Biochemist: The target is a thioredoxin family protein from Gracilibacillus: MEELKEKTWNILNGEKAIIFIYTPFCATCQLAEKMIHIIEQENQSRVIYQMNASFYPDFMADNKIESVPALVFWDGARVQDKIYAMESVTKLFNIIGEWEQKWSISQ

The starting nanobody, numbered sequentially along its chain, is: QVQLVESGGALVQPGGSLRLSCAASGFTVSRYISRWYRQAPGKEREWVAGMNSSGTYISYEDSVKGRFTISRDDARNTVYLQMNSLKPEDTAVYYCNVVGPIQYWGQGTQVTVSS

Modelled complex:
């Protein structure tokens, strides 16, 4: 996953993205990160960003992201869809695939 | 087929200028994020510059800000990196990168800054 920084975050304005939201020292976040890494190995051209929620309190509040870990679909202006239940690699893979299809159709 | 081809890398003296080109085929580059990365020998690949699809948001890595300019020619389906005031520390292979649902990479072009 690619870490979002202030300079690279600005480029996502007007762009669709899939973002994993985490905090350091979060055991459930670390487990979810391992699941997403397996999905990345399936297609290494896939781009998934990661965001340390501690640095983005306004983003969390404005988009009503109430817990971590979270996986979100960013539509270029707001979080359009979000999940908190990182249940399995298979379920995450299917959700990511559904969002990528919406992304391709919408562009 | 989708392809990105970089060109314009050369050997130049410190203080010199180069313009890198990234010609895209098989897709419309202005629909996606355009980025430049570089990788020096034995170092990790680092982000240099990026531009969103509309060209309204542009950012640079601190060490190149004010010296490098990312731009795009939509009619030519080509992304550029204008590099001015080149330093030996800018020596690297430069990669074009375009990001949508998936990303595409070029093969790279070598820039060498040496007296």
């Amino acid at each position: 996953m690619e870490e979002l920084k202030e300079k690279t975050w600005n480029i996502l304005n007007g762009e669709k993205a899939i973002i994993f939201i985490y905090t350091p020292f979060c055991a459930t976040c670390q487990l979810a990160e391992k699941m997403i890494h397996i999905i990345e190995q399936e297609n290494q051209s896939r781009v998934i960003y990661q965001m340390n929620a501690s640095f983005y309190p306004d983003f969390m509040a404005d988009n009503k992201i109430e817990s971590v870990p979270a996986l979100v679909f960013w539509d270029g202006a707001r979080v359009q869809d979000k999940i908190y239940a990182m249940e399995s690699v298979t379920k995450l893979f299917n959700i990511i695939g559904e969002w990528e299809q919406k992304w391709s159709i919408s562009q | 087929q989708v392809q990105l081809v970089e060109s314009g890398g050369a050997l130049v003296q410190p203080g010199g200028s180069l313009r890198l080109s990234c010609a895209a085929s098989g897709f419309t580059v202005s629909r996606y994020i355009s980025r430049w990365y570089r990788q020096a020998p034995g170092k990790e690949r680092e982000w240099v510059a990026g531009m969103n699809s509309s060209g309204t948001y542009i950012s640079y890595e601190d060490s190149v800000k004010g010296r490098f300019t990312i731009s795009r020619d939509d009619a030519r389906n080509t992304v550029y990196l204008q590099m001015n005031s080149l330093k030996p520390e800018d020596t690297a292979v430069y990669y074009c990168n375009v990001v949508g649902p998936i990303q595409y990479w070029g093969q790279g072009t070598q820039v060498t800054v040496s007296s």

Structural biologist: Every structure and binding outcome here is a computed prediction, not a measurement.

Biochemist: The first design makes G50Q, S53R and S54D in CDR2. S53 hydrogen-bonds to target E15 through backbone and side chain, while G50 and S54 only graze target I11 and E15, respectively. Would it improve on our reference, the starting nanobody?

Structural biologist: No, it is a large predicted setback. Q50 reaches target T8 and R53 forms a salt bridge with E15, but D54 finds no steady partner and binder N52 loses its hydrogen bond to target N13. The new contacts may come at the cost of the loop's fit.

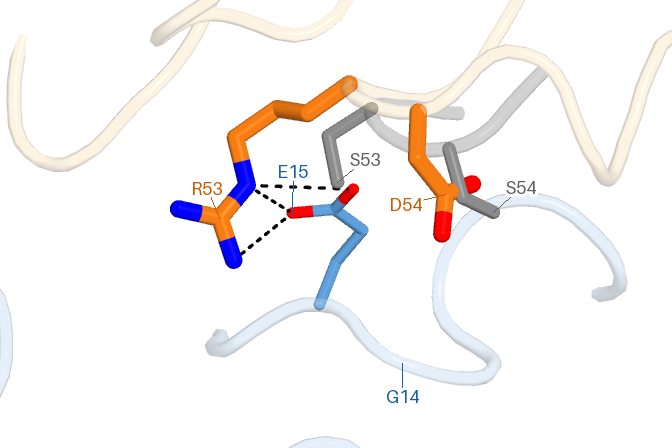
S53R and S54D near G14 and E15, with old side chains gray, new ones orange and target residues blue. Throughout, dashed lines are the polar contacts of just the one model drawn; the text goes by what most predictions agree on, which may be fewer bonds.

Biochemist: Now judge S53R with Y32W and G100E. Y32, in CDR1, has no steady contact, and G100, in CDR3, brushes target W103. Does predicted binding drop?

Structural biologist: Yes, predicted binding drops sharply. No reliable pose emerges, so contacts cannot tell us which change is responsible.

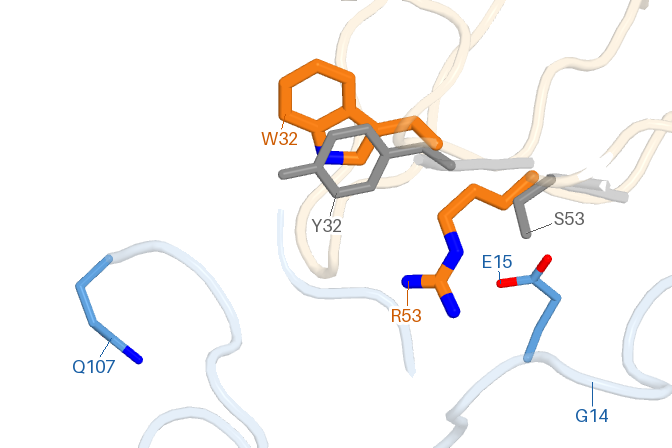
S53R and Y32W with target G14, E15 and Q107.

Biochemist: V99 in CDR3 rests against target V47. Would you expect V99F to help the binder engage?

Structural biologist: No, it should hinder engagement severely. The model finds no convincing placement, perhaps because the aromatic ring is too large for valine's space.

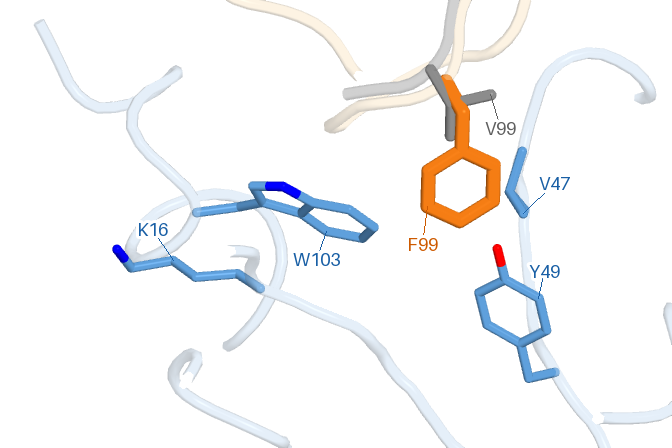
V99F with target K16, V47, Y49 and W103.

Biochemist: Next come R31H, S53K and Q103E. R31 in CDR1 has no steady partner, S53 holds target E15, and Q103 in CDR3 pairs backbones with target S45 and touches V47. Are they likely to strengthen predicted binding?

Structural biologist: No, they probably weaken it greatly. The pose is uncertain, and with two contact residues changed together, the cause is too.

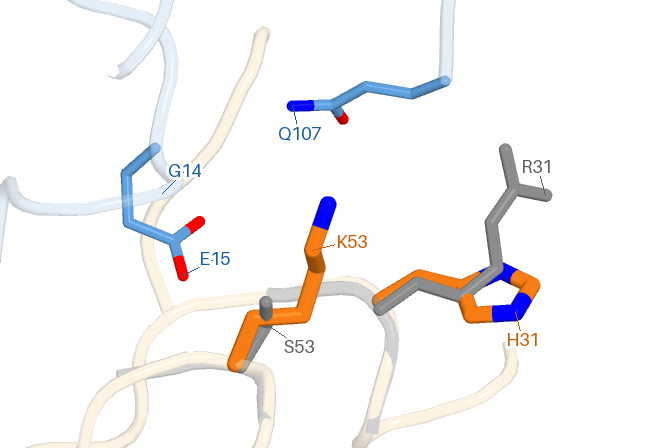
S53K and R31H, overlaid on the reference pose, with target G14, E15 and Q107.

Biochemist: S53G alone removes the side chain that bonds to target E15. Would the nanobody be expected to bind better or worse?

Structural biologist: Much worse, the prediction says, with no dependable pose. Glycine lacks the hydroxyl and loosens the backbone, and either could undo the hold on E15.

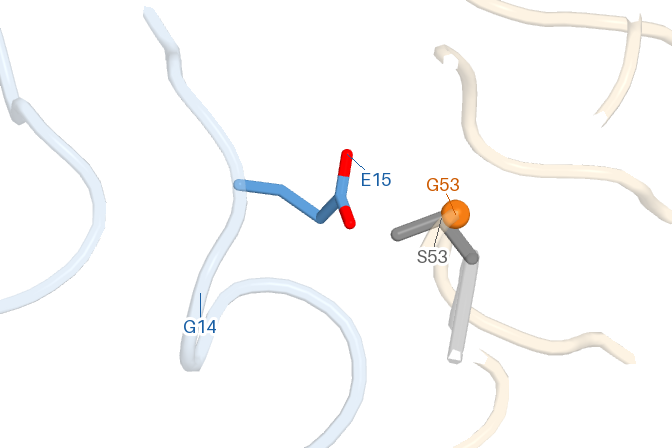
S53G beside target G14 and E15.

Biochemist: P101 in CDR3 lies against target W103. Would swapping the reference for P101F improve our binder?

Structural biologist: Yes, a predicted improvement, and it becomes the reference. F101 packs against target W103 and E100 and forms a backbone hydrogen bond with V47. The larger hydrophobic surface probably outweighs binder Q103's lost packing on target S45.

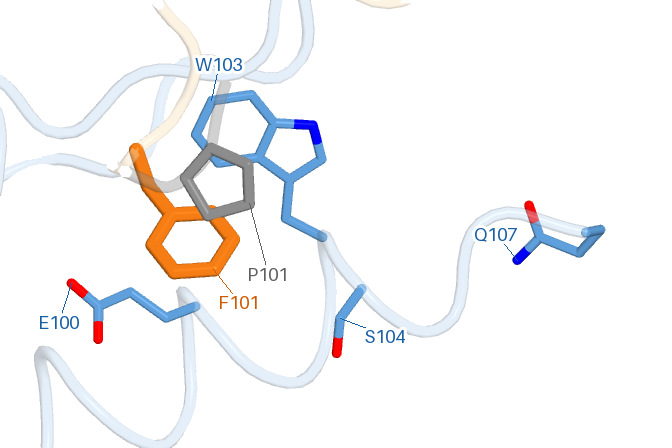
P101F with target E100, W103, S104 and Q107.

Biochemist: Judge S54A, G100Q and F101L together. S54 skims target E15, G100 skims V47, and F101 makes the contacts you just described. Does binding drop in the model?

Structural biologist: No, predicted binding climbs, so all three carry forward. L101 nestles among target K16, A17, I18, F73 and W103. Q100 hydrogen-bonds to target E15 and the K16 backbone and touches I105, while A54 adds little. The broader CDR3 contact plausibly helps, though no single change can claim the credit.

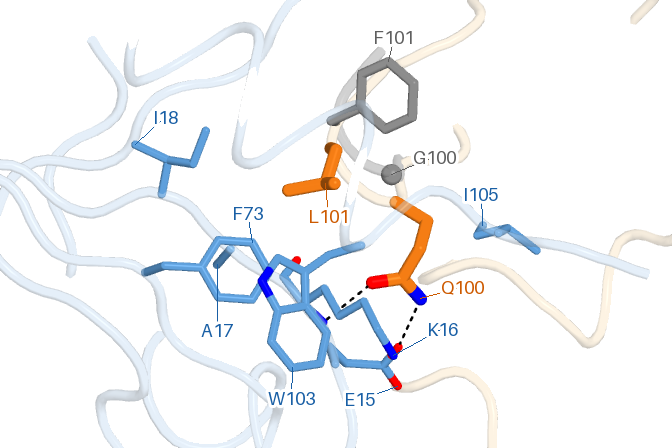
F101L and G100Q with target E15, K16, A17, I18, F73, W103 and I105.

Biochemist: R35 forms a salt bridge with target E2, G50 grazes I11, and S53 bonds to E15. Would you expect R35Y, G50Y and S53R to help?

Structural biologist: No, they should badly hinder engagement. No trustworthy pose appears. Losing the charge pair, crowding the interface or losing the serine could each contribute.

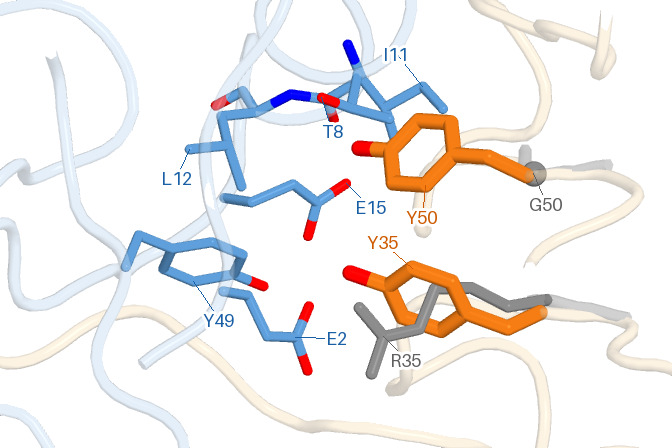
R35Y and G50Y, overlaid on the reference pose, with target E2, T8, I11, L12, E15 and Y49.

Biochemist: Take S53T, V99I and I102V. S53 bonds to target E15, V99 touches V47, and I102 in CDR3 lies against S45 and R46. Are these changes predicted to strengthen binding?

Structural biologist: No, they are predicted to weaken it greatly. T53 keeps the E15 bonds and I99 still meets V47, but V102 no longer reaches R46, and binder Y32, S59 and Q100 lose some packing. Those modest losses hardly explain so large a fall.

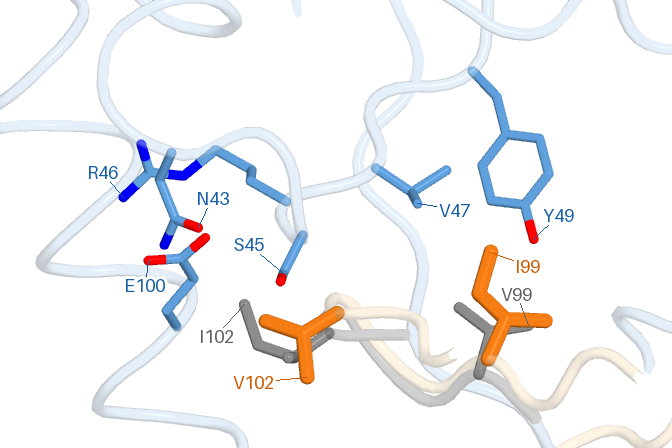
I102V and V99I with target N43, S45, R46, V47, Y49 and E100.

Biochemist: Y57 in CDR2 leans on target N10 and N13, S53 holds E15, and V99 meets V47. Is the prediction better or worse after S53K, Y57F and V99N?

Structural biologist: Far worse, apparently, as the model cannot settle on a pose. Polar asparagine may suit V47 poorly, but the other changes cloud that reading.

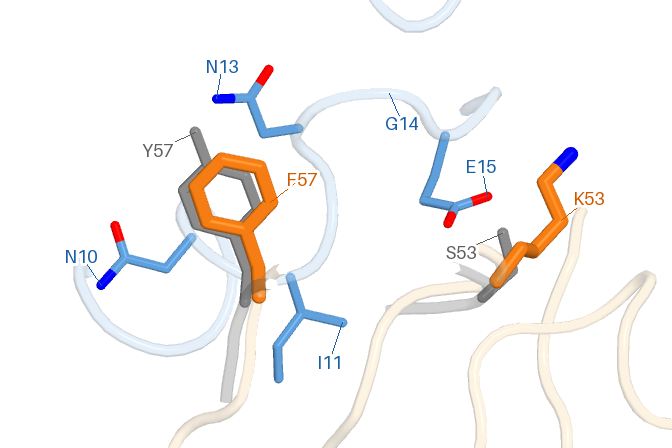
S53K and Y57F with target N10, I11, N13, G14 and E15.

Biochemist: L101 sits among target K16, A17, I18, F73 and W103. Would L101P improve on the reference?

Structural biologist: No, a predicted setback. Proline keeps the backbone bond to V47 but packs only against W103. That suggests the value of this position lies in a side chain long enough to fill the largely hydrophobic pocket.

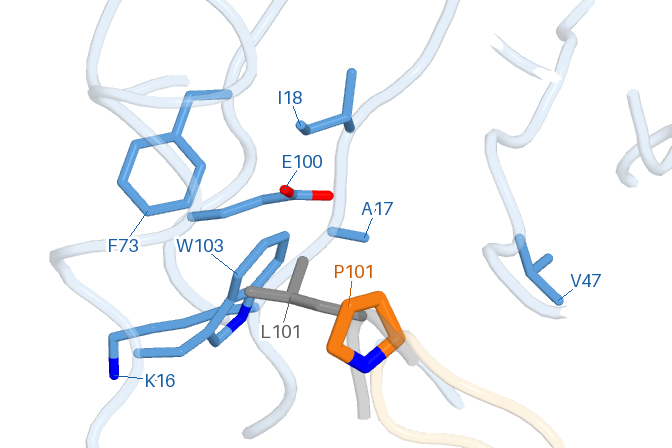
L101P with target K16, A17, I18, V47, F73, E100 and W103.

Biochemist: Judge S53Y, which replaces the serine at target E15 with an aromatic residue. Does computed binding drop?

Structural biologist: Yes, steeply in the prediction. Y53 lies against target G14 and E15 and keeps the backbone bond, but the side-chain bond disappears, as does binder Q100's hold on E15. Ring packing seems a poor substitute for those polar contacts.

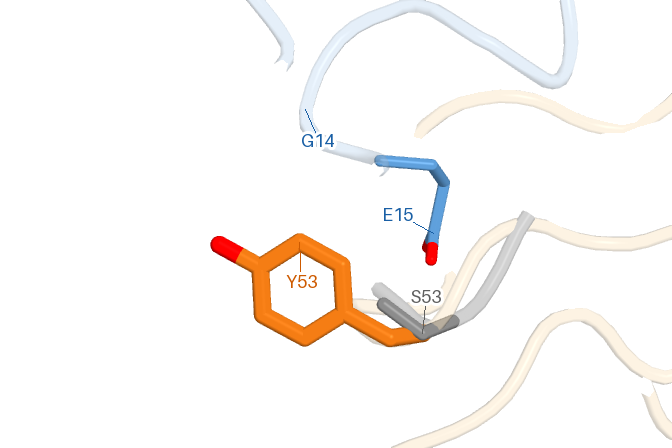
S53Y beside target G14 and E15.

Biochemist: Y32 now touches target I105, S53 bonds to E15, and I102 rests on S45 and R46. Would you expect Y32W, S53Q and I102L to help?

Structural biologist: No, they should hinder engagement. Q53 keeps the E15 bonds and adds one to target G14, and L102 keeps both partners. However, W32 loses I105 and binder Q100 sheds several contacts, which may explain the decline.

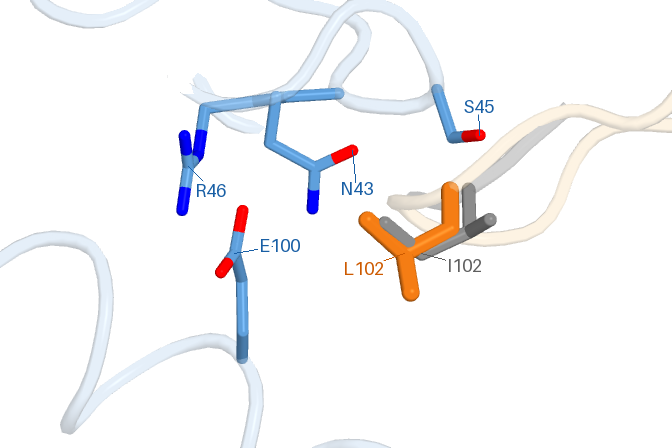
I102L with target N43, S45, R46 and E100.

Biochemist: Consider T56K, L101F and I102H. T56 in CDR2 has no steady contact, L101 fills the pocket, and I102 meets target S45 and R46. Are they expected to strengthen binding?

Structural biologist: Yes, by prediction, and this becomes the reference. F101 keeps leucine's partners and adds target E100, while H102 adds a hydrogen bond to S45. K56 makes no steady contact. Binder I58 and S59 gain bonds to target N10, though Q100 lets go of E15. Fuller packing and new hydrogen bonds may share the credit.

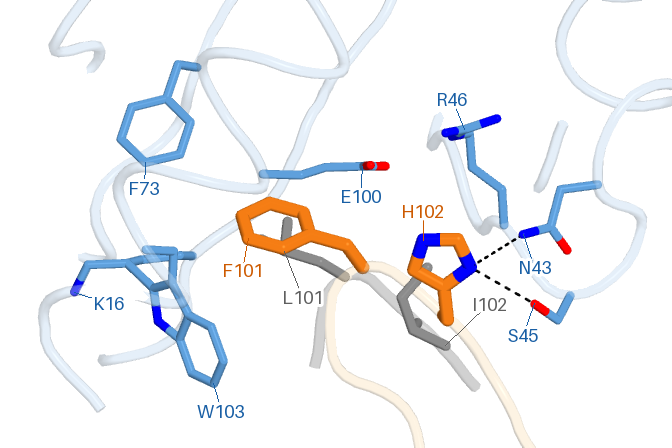
L101F and I102H with target K16, N43, S45, R46, F73, E100 and W103.

Biochemist: Q100 now lacks a steady partner, F101 occupies the pocket, and H102 bonds to target S45. Better or worse after Q100N, F101M and H102R?

Structural biologist: Worse, by prediction. N100 touches target I105, and M101 gains W99 but loses A17 and W103. R102 forms a salt bridge with target E100, yet gives up S45 and brings its positive charge close to R46. Repulsion and altered pocket packing could both matter.

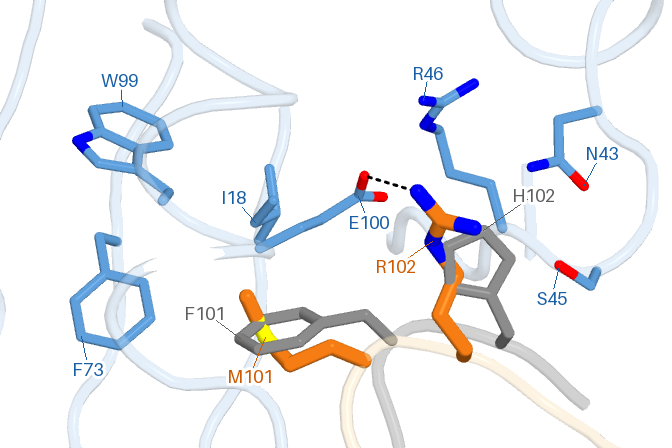
F101M and H102R with target I18, N43, S45, R46, F73, W99 and E100.

Biochemist: S53 still makes both bonds to target E15. Would swapping the reference for S53F be an improvement?

Structural biologist: No, a major predicted setback. Like tyrosine, phenylalanine covers target G14 and E15 and keeps only the backbone bond. The site appears to prefer a small polar group.

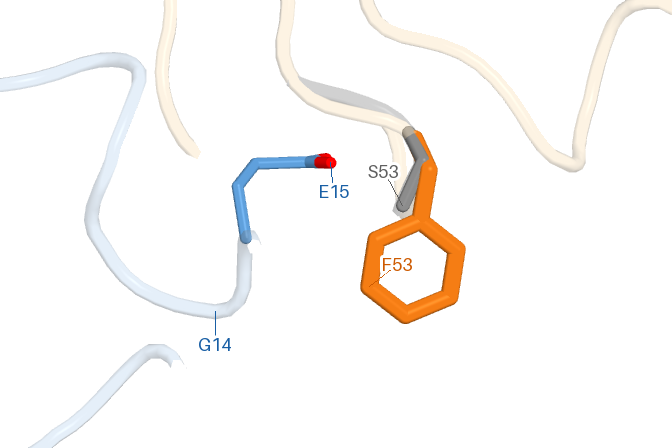
S53F beside target G14 and E15.

Biochemist: Judge R31H, N52R and F101L. R31 grazes target Q107, F101 fills the pocket, and N52 in CDR2 packs against I11 and E15 while bonding to the N13 backbone. Does modelled binding drop?

Structural biologist: Yes, predicted binding falls a long way. H31 touches target I105, and L101 lacks the W103 contact. R52 bonds to the N10 and I11 backbones instead of N13, and neighboring binder contacts rearrange. Leucine served well earlier, so I suspect the arginine, although it is not isolated.

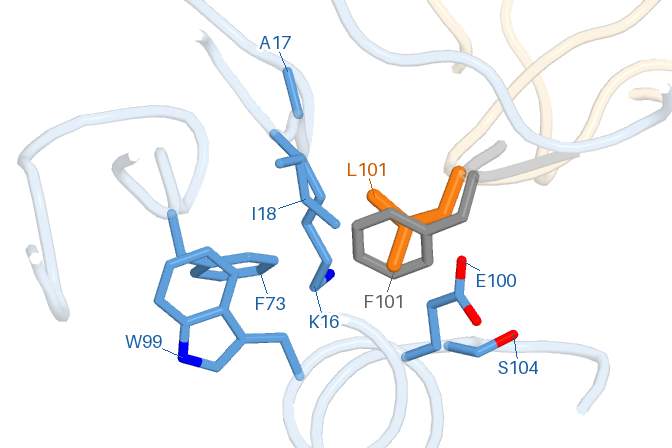
F101L with target K16, A17, I18, F73, W99, E100 and S104.

Biochemist: Which design is best overall?

Structural biologist: The one carrying S54A, T56K, G100Q, P101F and I102H. It has a confidently modelled interface and is predicted to bind far better than the start: QVQLVESGGALVQPGGSLRLSCAASGFTVSRYISRWYRQAPGKEREWVAGMNSAGKYISYEDSVKGRFTISRDDARNTVYLQMNSLKPEDTAVYYCNVVQFHQYWGQGTQVTVSS

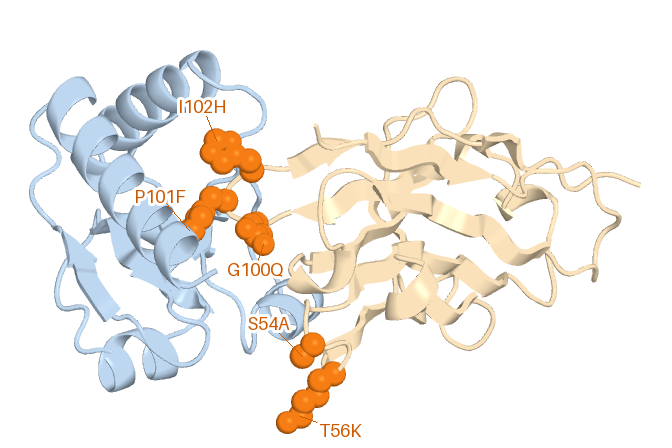
The final complex, with the target pale blue, the binder pale orange and side chains that differ from the start as orange spheres.

Biochemist: What does this target want from a binder?

Structural biologist: The predictions favor a sizeable hydrophobic side chain at binder 101, phenylalanine or leucine, in the pocket around target I18, F73 and W103. Beside it, they favor valine at 99 against target V47, Q103 pairing with the S45 backbone, and histidine at 102, though histidine's benefit is never isolated.

In CDR2, they favor serine at 53 for target E15, since every design replacing it fares worse, and asparagine at 52 for the N13 backbone. The best model also has binder I33 and W47 against target I11, binder residues 57 to 59 along target N10, and salt bridges from binder R35 and D62 to target E2 and K7.

They disfavor glycine or aromatics at 53, phenylalanine at 99, proline at 101 and, more tentatively, arginine at 52 or 102.